# A nanobody against a Treponema anti-sigma factor antagonist

The target is an anti-sigma factor antagonist from Treponema, or possibly one domain of it, and the binder is a nanobody (VHH).

Target sequence: MTITENKSSNSLELVISGRLDTGTAPELEAKLKQIDKDTQTLYLNLQNIQYISSAGLRVVLLAHKLMLPTGGKMIIRSPSAFTKQVLEATGMDSILTVE

Starting nanobody: QVQLVESGGGLVQAGGSLRLSCAVSGRTFGTKVMGWFRQAPGKEREFVATIHLARGITLYADSVKGRFTISRDTAKNMVFLQMNSLKIEDTALYYCAVSLDLLGTLDPGRGPDEYWGQGTQVTVSS

Predicted structure:
Amino acid sequence: MTITENKSSNSLELVISGRLDTGTAPELEAKLKQIDKDTQTLYLNLQNIQYISSAGLRVVLLAHKLMLPTGGKMIIRSPSAFTKQVLEATGMDSILTVE
Amino acid sequence: QVQLVESGGGLVQAGGSLRLSCAVSGRTFGTKVMGWFRQAPGKEREFVATIHLARGITLYADSVKGRFTISRDTAKNMVFLQMNSLKIEDTALYYCAVSLDLLGTLDPGRGPDEYWGQGTQVTVSS
């Protein structure tokens, strides 16, 4: 798994590649906990994610929750059709914002 | 606690078909998802197909969509993978797996509450 950061004035995009599972989820979690507190919009770009498991979904939920107290938002970008179906199958599509 | 035994692998010519079976036994109450993964030599284990039991949704990797069909027999506690129009790149060790995880997805990294079989070899020749 690789994570690329694209930062602008008040937004941060994390471009995540590979698998998001038990073996890789902690790396993303650690990155999320280091986000600058003035970030208004967090993008998780999932276009290069081949698979996402329960462990990965928990970290995506963490990202969503971390943005709420600051009045910010987290947006999922470019999920594959497969990833969209995973979000539907697990009910996460009703909670998360997907572009 | 949960045991999985795969069968149905073998050698087949490209364009051919195989049906994999997975017998699931033990403590299966609370199972959320059942599925198939595969691993070719020198490659990472990759997702093939899953059935998410709460909503009956089936998911497929793009590489197998339209060619593979996952199904289950609840009475016999079995899961199947019908593989049609097989290609050389489908050659791999195929694993059956189940998860009792609350979010109901399988984890190739062997997450908690997941059980995996030993695998059955599928070899596709030209």

Residues are numbered sequentially along each chain, without an antibody numbering scheme. All structures and changes in binding described here are computed, not measured.

In the starting design, framework residues Phe37 and Phe47 lie against target Tyr51, while Glu44 forms a salt bridge with target Arg19. CDR2 covers the helical surface carrying target Phe82, Gln85, Val86 and Ala89. CDR3 runs from a second helix, around target Ser54 and Arg58, to the neighbouring loops. There its Asp107 hydrogen-bonds to target Thr22 and Ser53, close to the like charge of target Asp21.

Each mutant below is a nanobody variant made from, and compared with, the best design so far.

## p.Thr105Phe

Thr105 in CDR3 rests on target Ser53 and hydrogen-bonds to target Ser54 through both side chain and backbone. Replacing it with phenylalanine is predicted to destabilize the complex. The mutant has no reliable pose, but a rigid ring without a hydrogen-bonding group probably suits this partly polar site poorly.

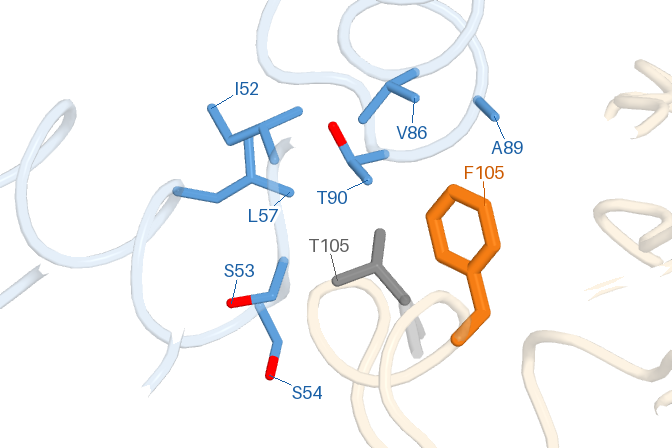
The p.Thr105Phe site, with the old side chain in gray, the new one in orange, and target residues including Ser53 and Ser54 in blue. Here and below, any dashes link polar atoms that lie close in one sampled model; some don't hold up in repeat predictions, and the text doesn't count them.

## p.Leu102Pro

Proline replaces CDR3 Leu102, which has no steady contact with the target. The substitution is predicted to be tolerated, without an advantage, and is not kept. Pro102 grazes target Arg58, and binder Pro108 gains contact with target Arg19. The leucine side chain appears dispensable.

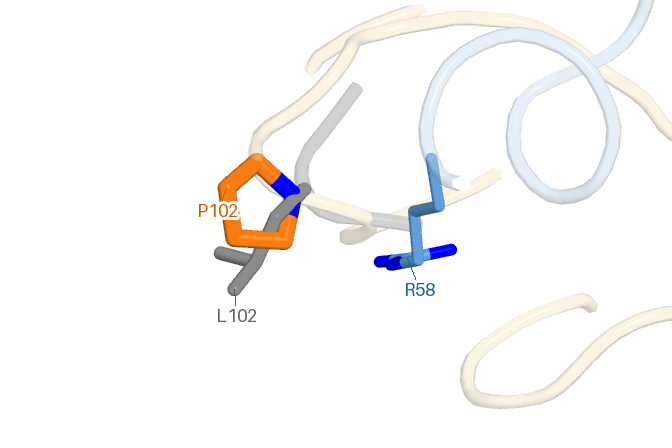
The p.Leu102Pro substitution beside target Arg58.

## p.Asp101Arg/p.Leu106Arg

Two CDR3 residues become arginine: Asp101, which forms a salt bridge with target Arg58, and Leu106, whose backbone hydrogen-bonds to target Tyr51. This mutant is less likely to bind, by the model, and its placement is uncertain. Reversing the charge opposite target Arg58 plausibly turns attraction into repulsion, although the effects of the two substitutions cannot be separated.

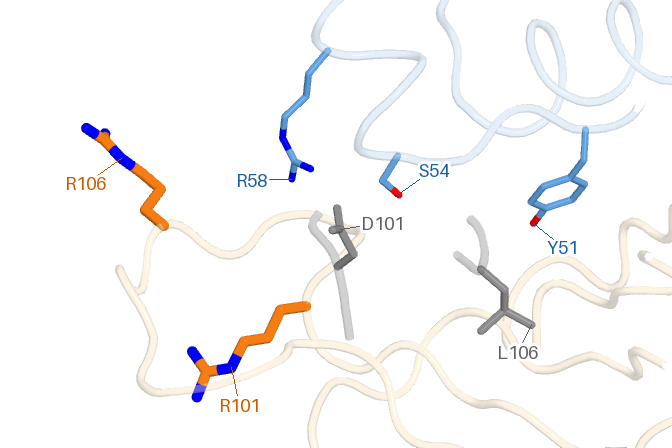
The p.Asp101Arg/p.Leu106Arg mutant laid onto the earlier design's pose, with target Tyr51, Ser54 and Arg58.

## p.Leu59Phe

Leu59 in CDR2 nestles against target Phe82, Gln85 and Val86. Phenylalanine here is predicted to be damaging. No dependable arrangement of the complex emerges. Since both side chains are hydrophobic, shape is the likely difficulty: a broad, flat ring may not fit where branched leucine meets the helix.

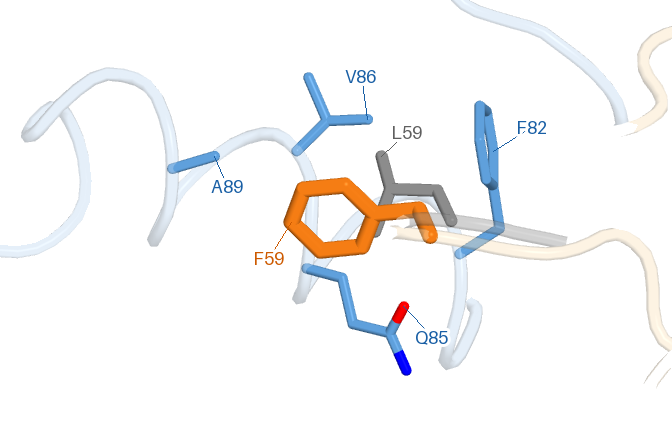
The p.Leu59Phe substitution with target Phe82, Gln85, Val86 and Ala89.

## p.Leu103Glu

Glutamate takes the place of CDR3 Leu103, which lies against target Ser54, Leu57 and Arg58. The change is predicted to destabilize the complex, and the new contacts cannot be assigned with confidence. Although target Arg58 offers an opposite charge, pairing with it may not repay the loss of nonpolar packing and the cost of stripping water from a carboxylate.

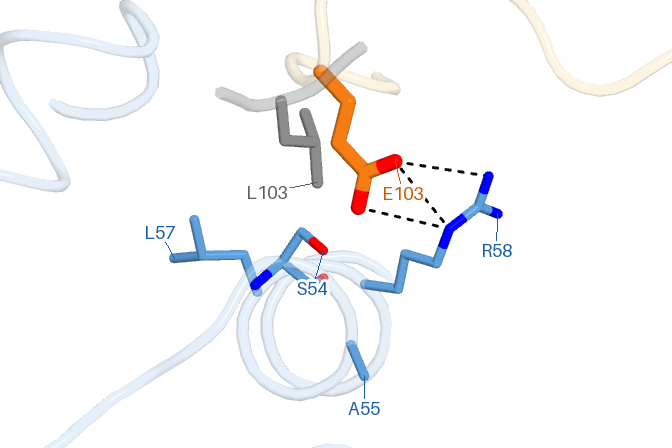
The p.Leu103Glu substitution with target Ser54, Ala55, Leu57 and Arg58.

## p.Asp101Tyr

Binder Asp101, the salt-bridge partner of target Arg58, now changes alone, to tyrosine. By the model, the mutant is less likely to bind. It yields no trustworthy pose, but the result suggests that a small, acidic side chain matters here, since even an uncharged replacement carries a cost.

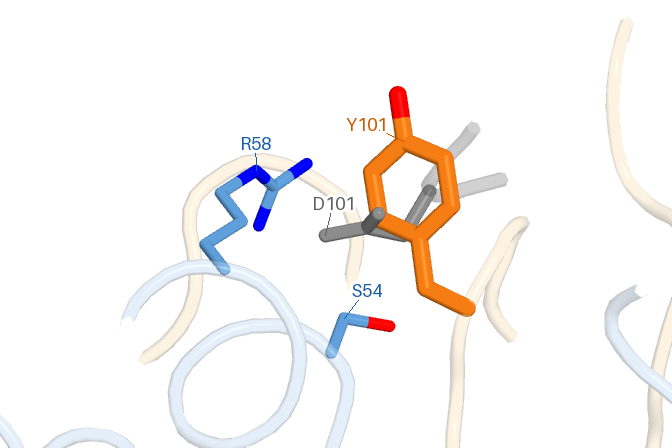
The p.Asp101Tyr mutant overlaid on the earlier design's pose, with target Ser54 and Arg58.

## p.Leu103Phe

Phenylalanine enlarges binder Leu103 at its contact with target Ser54, Leu57 and Arg58. This is predicted to be tolerated, and the starting design remains the best so far. The ring keeps those partners and also reaches target Leu61 and Met92, while binder Asp107 is no longer close to the charge of target Asp21. The patch seems to accept a larger hydrophobic group, but wider contact brings no clear predicted gain.

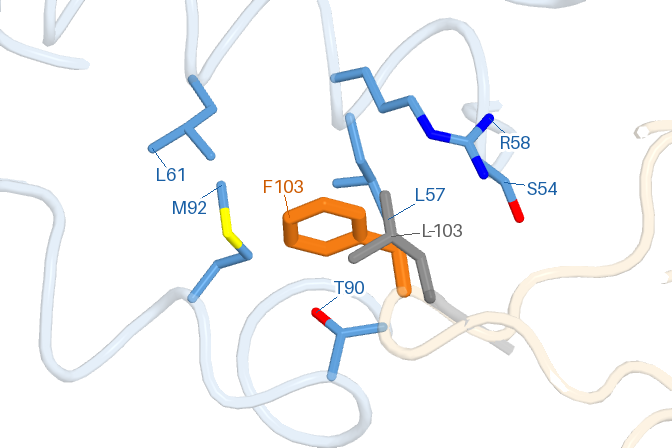
The p.Leu103Phe substitution among target Ser54, Leu57, Arg58, Leu61, Thr90 and Met92.

## p.Leu106Tyr

Leu106 of CDR3, which meets target Tyr51 through a backbone hydrogen bond, becomes tyrosine. The substitution is predicted to be damaging and leaves the binding geometry unresolved. Tyrosine could make the same backbone bond, so that contact does not explain the result. A bulkier, more polar side chain may disturb the fold of the loop.

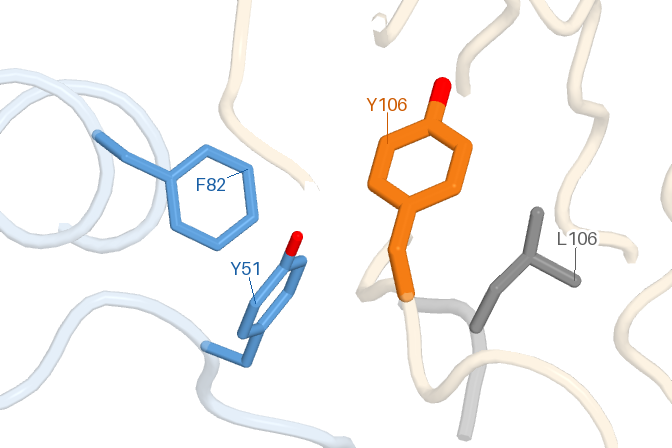
The p.Leu106Tyr substitution with target Tyr51 and Phe82.

## p.Arg110Gly

Arg110 in CDR3 has no steady partner on the target, and glycine removes its side chain altogether. The change is predicted to stabilize the complex, and this mutant becomes the best design so far. The backbone of Gly110 hydrogen-bonds to target Thr22. Glycine can adopt backbone angles that other residues disfavor, which may let the loop settle more comfortably.

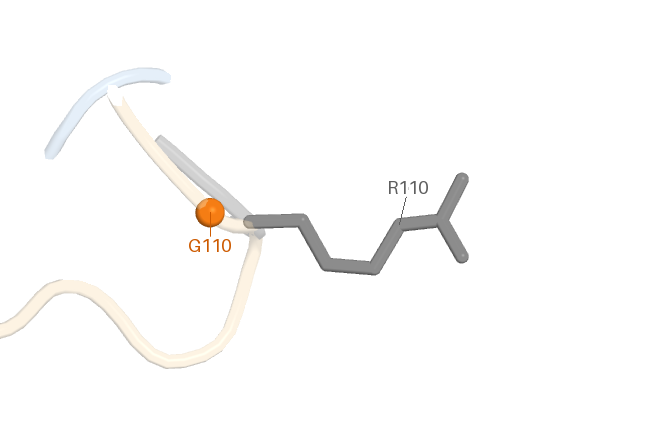
The p.Arg110Gly site, with no target residue close enough to be drawn.

## p.His52Tyr/p.Leu59Phe

With Gly110 in place, two CDR2 residues change together: His52, which touches target Ala89, and Leu59, which touches target Phe82, Gln85 and Val86. The mutant is far less likely to bind, by the model, and cannot be placed reliably on the target. Phe59 is a suspect, given its earlier result alone, but the two larger rings may also crowd each other.

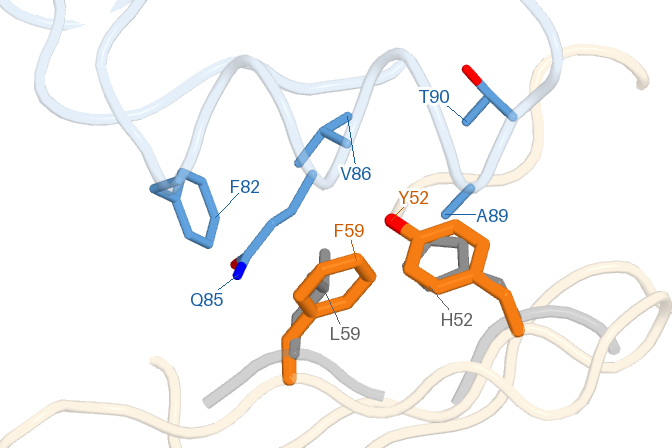
The p.His52Tyr/p.Leu59Phe pair with target Phe82, Gln85, Val86, Ala89 and Thr90.

## p.Thr105Gln

Glutamine replaces binder Thr105, which in the best design so far lies against target Ser53 and Ser54 and makes a backbone hydrogen bond to the latter. The substitution is predicted to stabilize the complex greatly and is carried forward.

Gln105 hydrogen-bonds to target Tyr51 and to the backbone of target Ile52, packs against target Ser53, Leu57 and Val86, and pairs backbone to backbone with target Ser54. Nearby, binder Gly104 gains a backbone hydrogen bond to target Ser54, and binder Pro108 meets target Arg19. Glutamine probably succeeds by combining reach with a polar tip. Threonine is shorter, and the phenylalanine side chain offers bulk without hydrogen bonds.

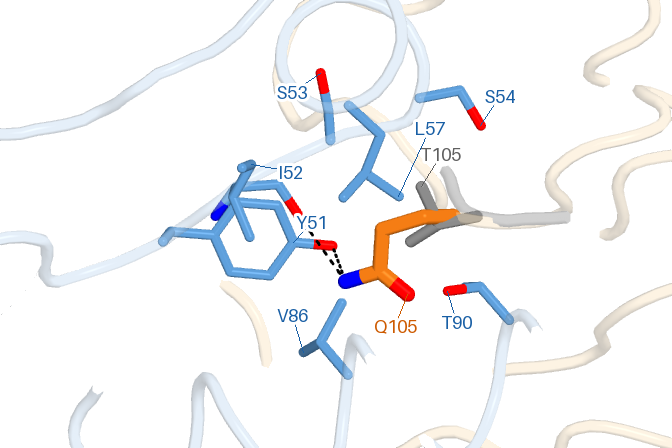
The p.Thr105Gln substitution among target Tyr51, Ile52, Ser53, Ser54, Leu57 and Val86.

## p.Gly56Asp

Gly56 in CDR2, which makes no steady target contact, becomes aspartate. The added charge is predicted to be tolerated but is not retained. Asp56 finds no lasting partner either, which probably explains why so little changes.

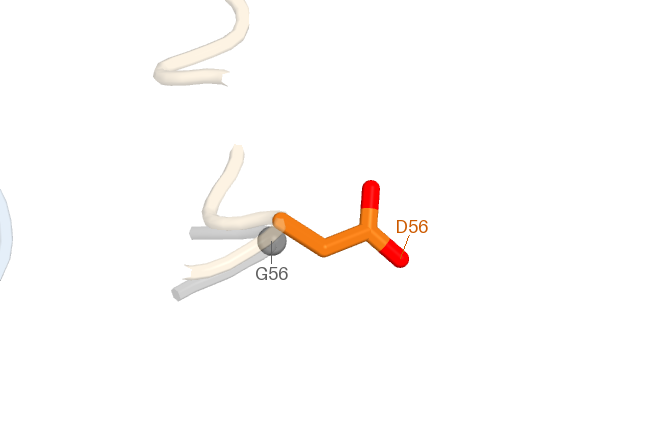
The p.Gly56Asp site, with no target residue near enough to show.

## p.Gly109Ser/p.Glu114Asp

This mutant adds a hydroxyl-bearing side chain at CDR3 Gly109 and shortens CDR3 Glu114, neither of which steadily touches the target. The pair is predicted to be advantageous, and both substitutions are kept. Ser109 hydrogen-bonds to target Asp21, Asp114 remains without a partner, and binder Gly104 loses its bond to target Ser54. The serine's bond is a plausible source of the gain, but neither substitution is tested alone.

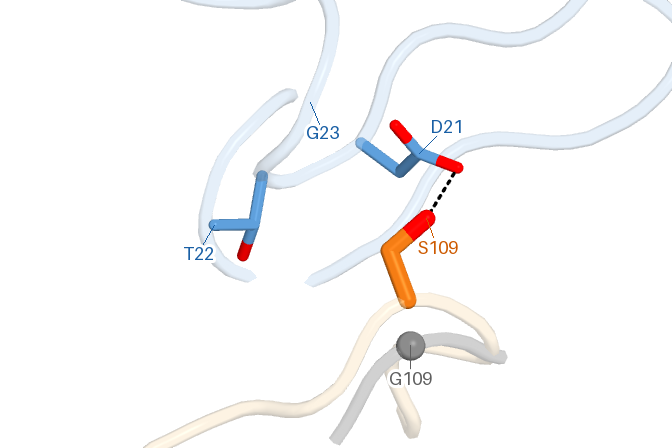
The p.Gly109Ser substitution with target Asp21, Thr22 and Gly23.

## p.His52Tyr

Binder His52, resting on target Ala89, now becomes tyrosine while Leu59 stays in place. By the model, this mutant is about as likely to bind as the best design so far, so histidine stays. Tyr52 still touches target Ala89, though binder Gln105 loses contact with target Leu57. The earlier CDR2 double mutant therefore probably suffers from Phe59 or from the combination, although CDR3 has changed in between.

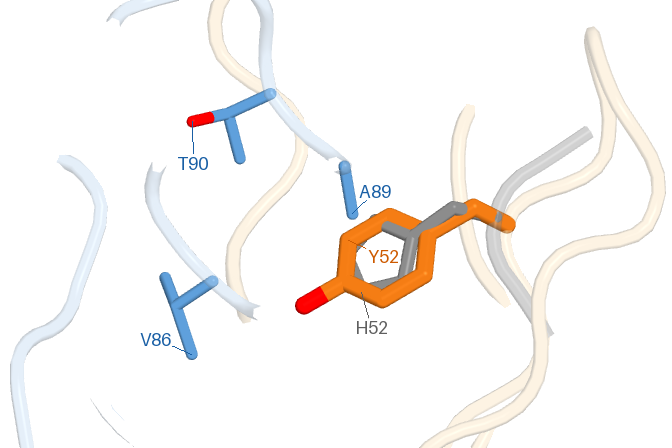
The p.His52Tyr substitution with target Val86, Ala89 and Thr90.

## p.Leu103Thr

The smaller, more polar threonine replaces binder Leu103 against target Ser54, Leu57 and Arg58. This is predicted to be severely damaging. Thr103 only brushes target Leu57, Thr90 and Met92. Binder Gln105 gains packing against target Tyr51 but loses its bond to target Ile52 and its contact with target Leu57, and a backbone bond from framework Arg45 to target Arg19 disappears. Together with the glutamate and phenylalanine mutants, this suggests that position 103 needs a sizeable hydrophobic side chain, which may also steady its neighbours.

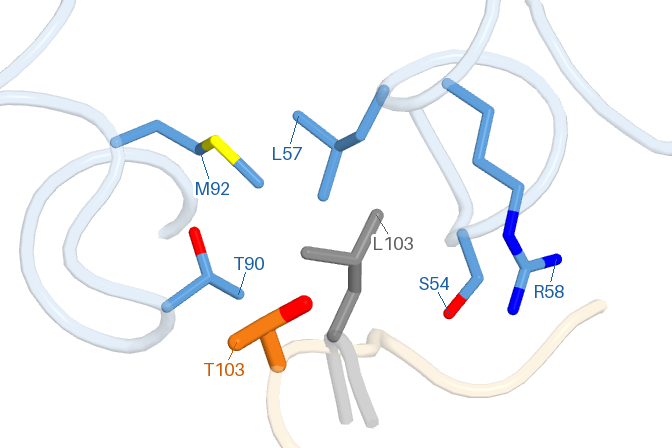
The p.Leu103Thr substitution with target Ser54, Leu57, Arg58, Thr90 and Met92.

## p.Gly110His

Histidine restores a side chain at binder Gly110, which by now only skims target Thr22. The substitution is predicted to destabilize the complex. His110 has no steady target contact, and binder Gln105 slips from target Leu57, although binder Gly104 regains its bond to target Ser54. Both arginine and histidine fare worse than glycine, pointing to a need for small size or backbone freedom.

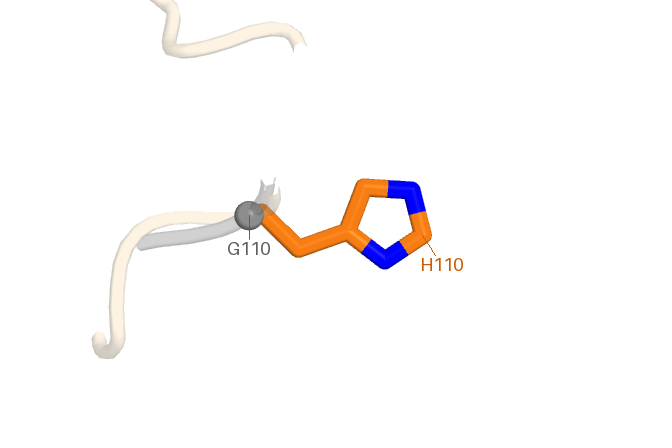
The p.Gly110His site, with no target residue within drawing distance.

## p.Gly104Leu

Gly104 of CDR3, in faint contact with target Ser54 and Thr90, becomes leucine. The mutant is much less likely to bind, by the model. Leu104 makes no steady contact of its own, while neighbouring Gln105 loses its bond to the backbone of target Ile52 and its packing against target Leu57. Glycine probably permits a turn that aims the glutamine into its site.

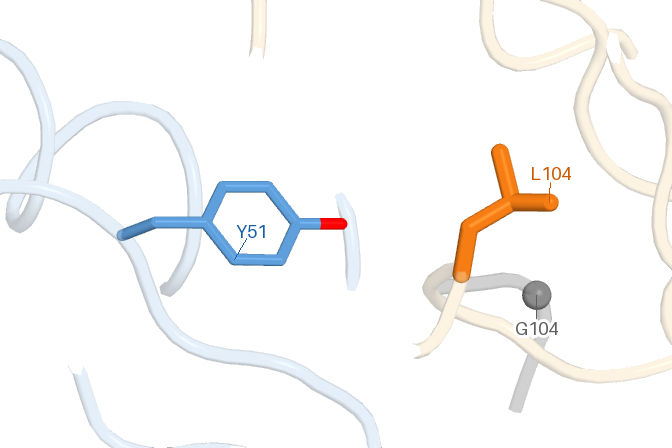
The p.Gly104Leu site, with the old binder laid onto the new pose and target Tyr51 drawn.

## The final design and what the target wants

The best design overall carries p.Thr105Gln/p.Gly109Ser/p.Arg110Gly/p.Glu114Asp, all in CDR3. By the model, it is far more likely to bind than the starting nanobody, and its interface is predicted with confidence.

Final nanobody: QVQLVESGGGLVQAGGSLRLSCAVSGRTFGTKVMGWFRQAPGKEREFVATIHLARGITLYADSVKGRFTISRDTAKNMVFLQMNSLKIEDTALYYCAVSLDLLGQLDPSGGPDDYWGQGTQVTVSS

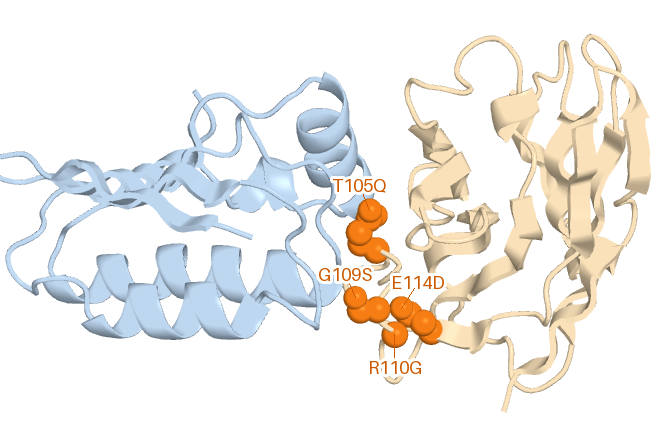
The whole final complex, with the target in pale blue, the binder in pale orange and the side chains that differ from the start as orange spheres.

The predictions favor a CDR3 that follows the target closely from Tyr51 to Arg58. Binder position 105 does best with glutamine, which can reach both polar and nonpolar partners. Position 103 calls for a large hydrophobic residue, leucine or phenylalanine, and position 101 for aspartate opposite target Arg58. Leucine is preferred at 106, and glycine at 104 and 110, probably for the shape they give the loop. The target loop around Asp21 and Thr22 is met by the small polar side chains of binder Asp107 and Ser109, the latter favored in combination with Asp114.

Outside CDR3, the predictions favor leucine at binder position 59 and accept histidine or tyrosine at 52. The final interface also includes the framework phenylalanines against target Tyr51 and salt bridges from binder Glu44 to target Arg19 and from binder Arg55 to target Asp93, although no mutant tests these. The changes to avoid, by the model, are aromatic rings at binder positions 59, 105 and 106, loss of the acid at 101, a charged or small polar residue at 103, and bulky side chains in place of the glycines at 104 and 110.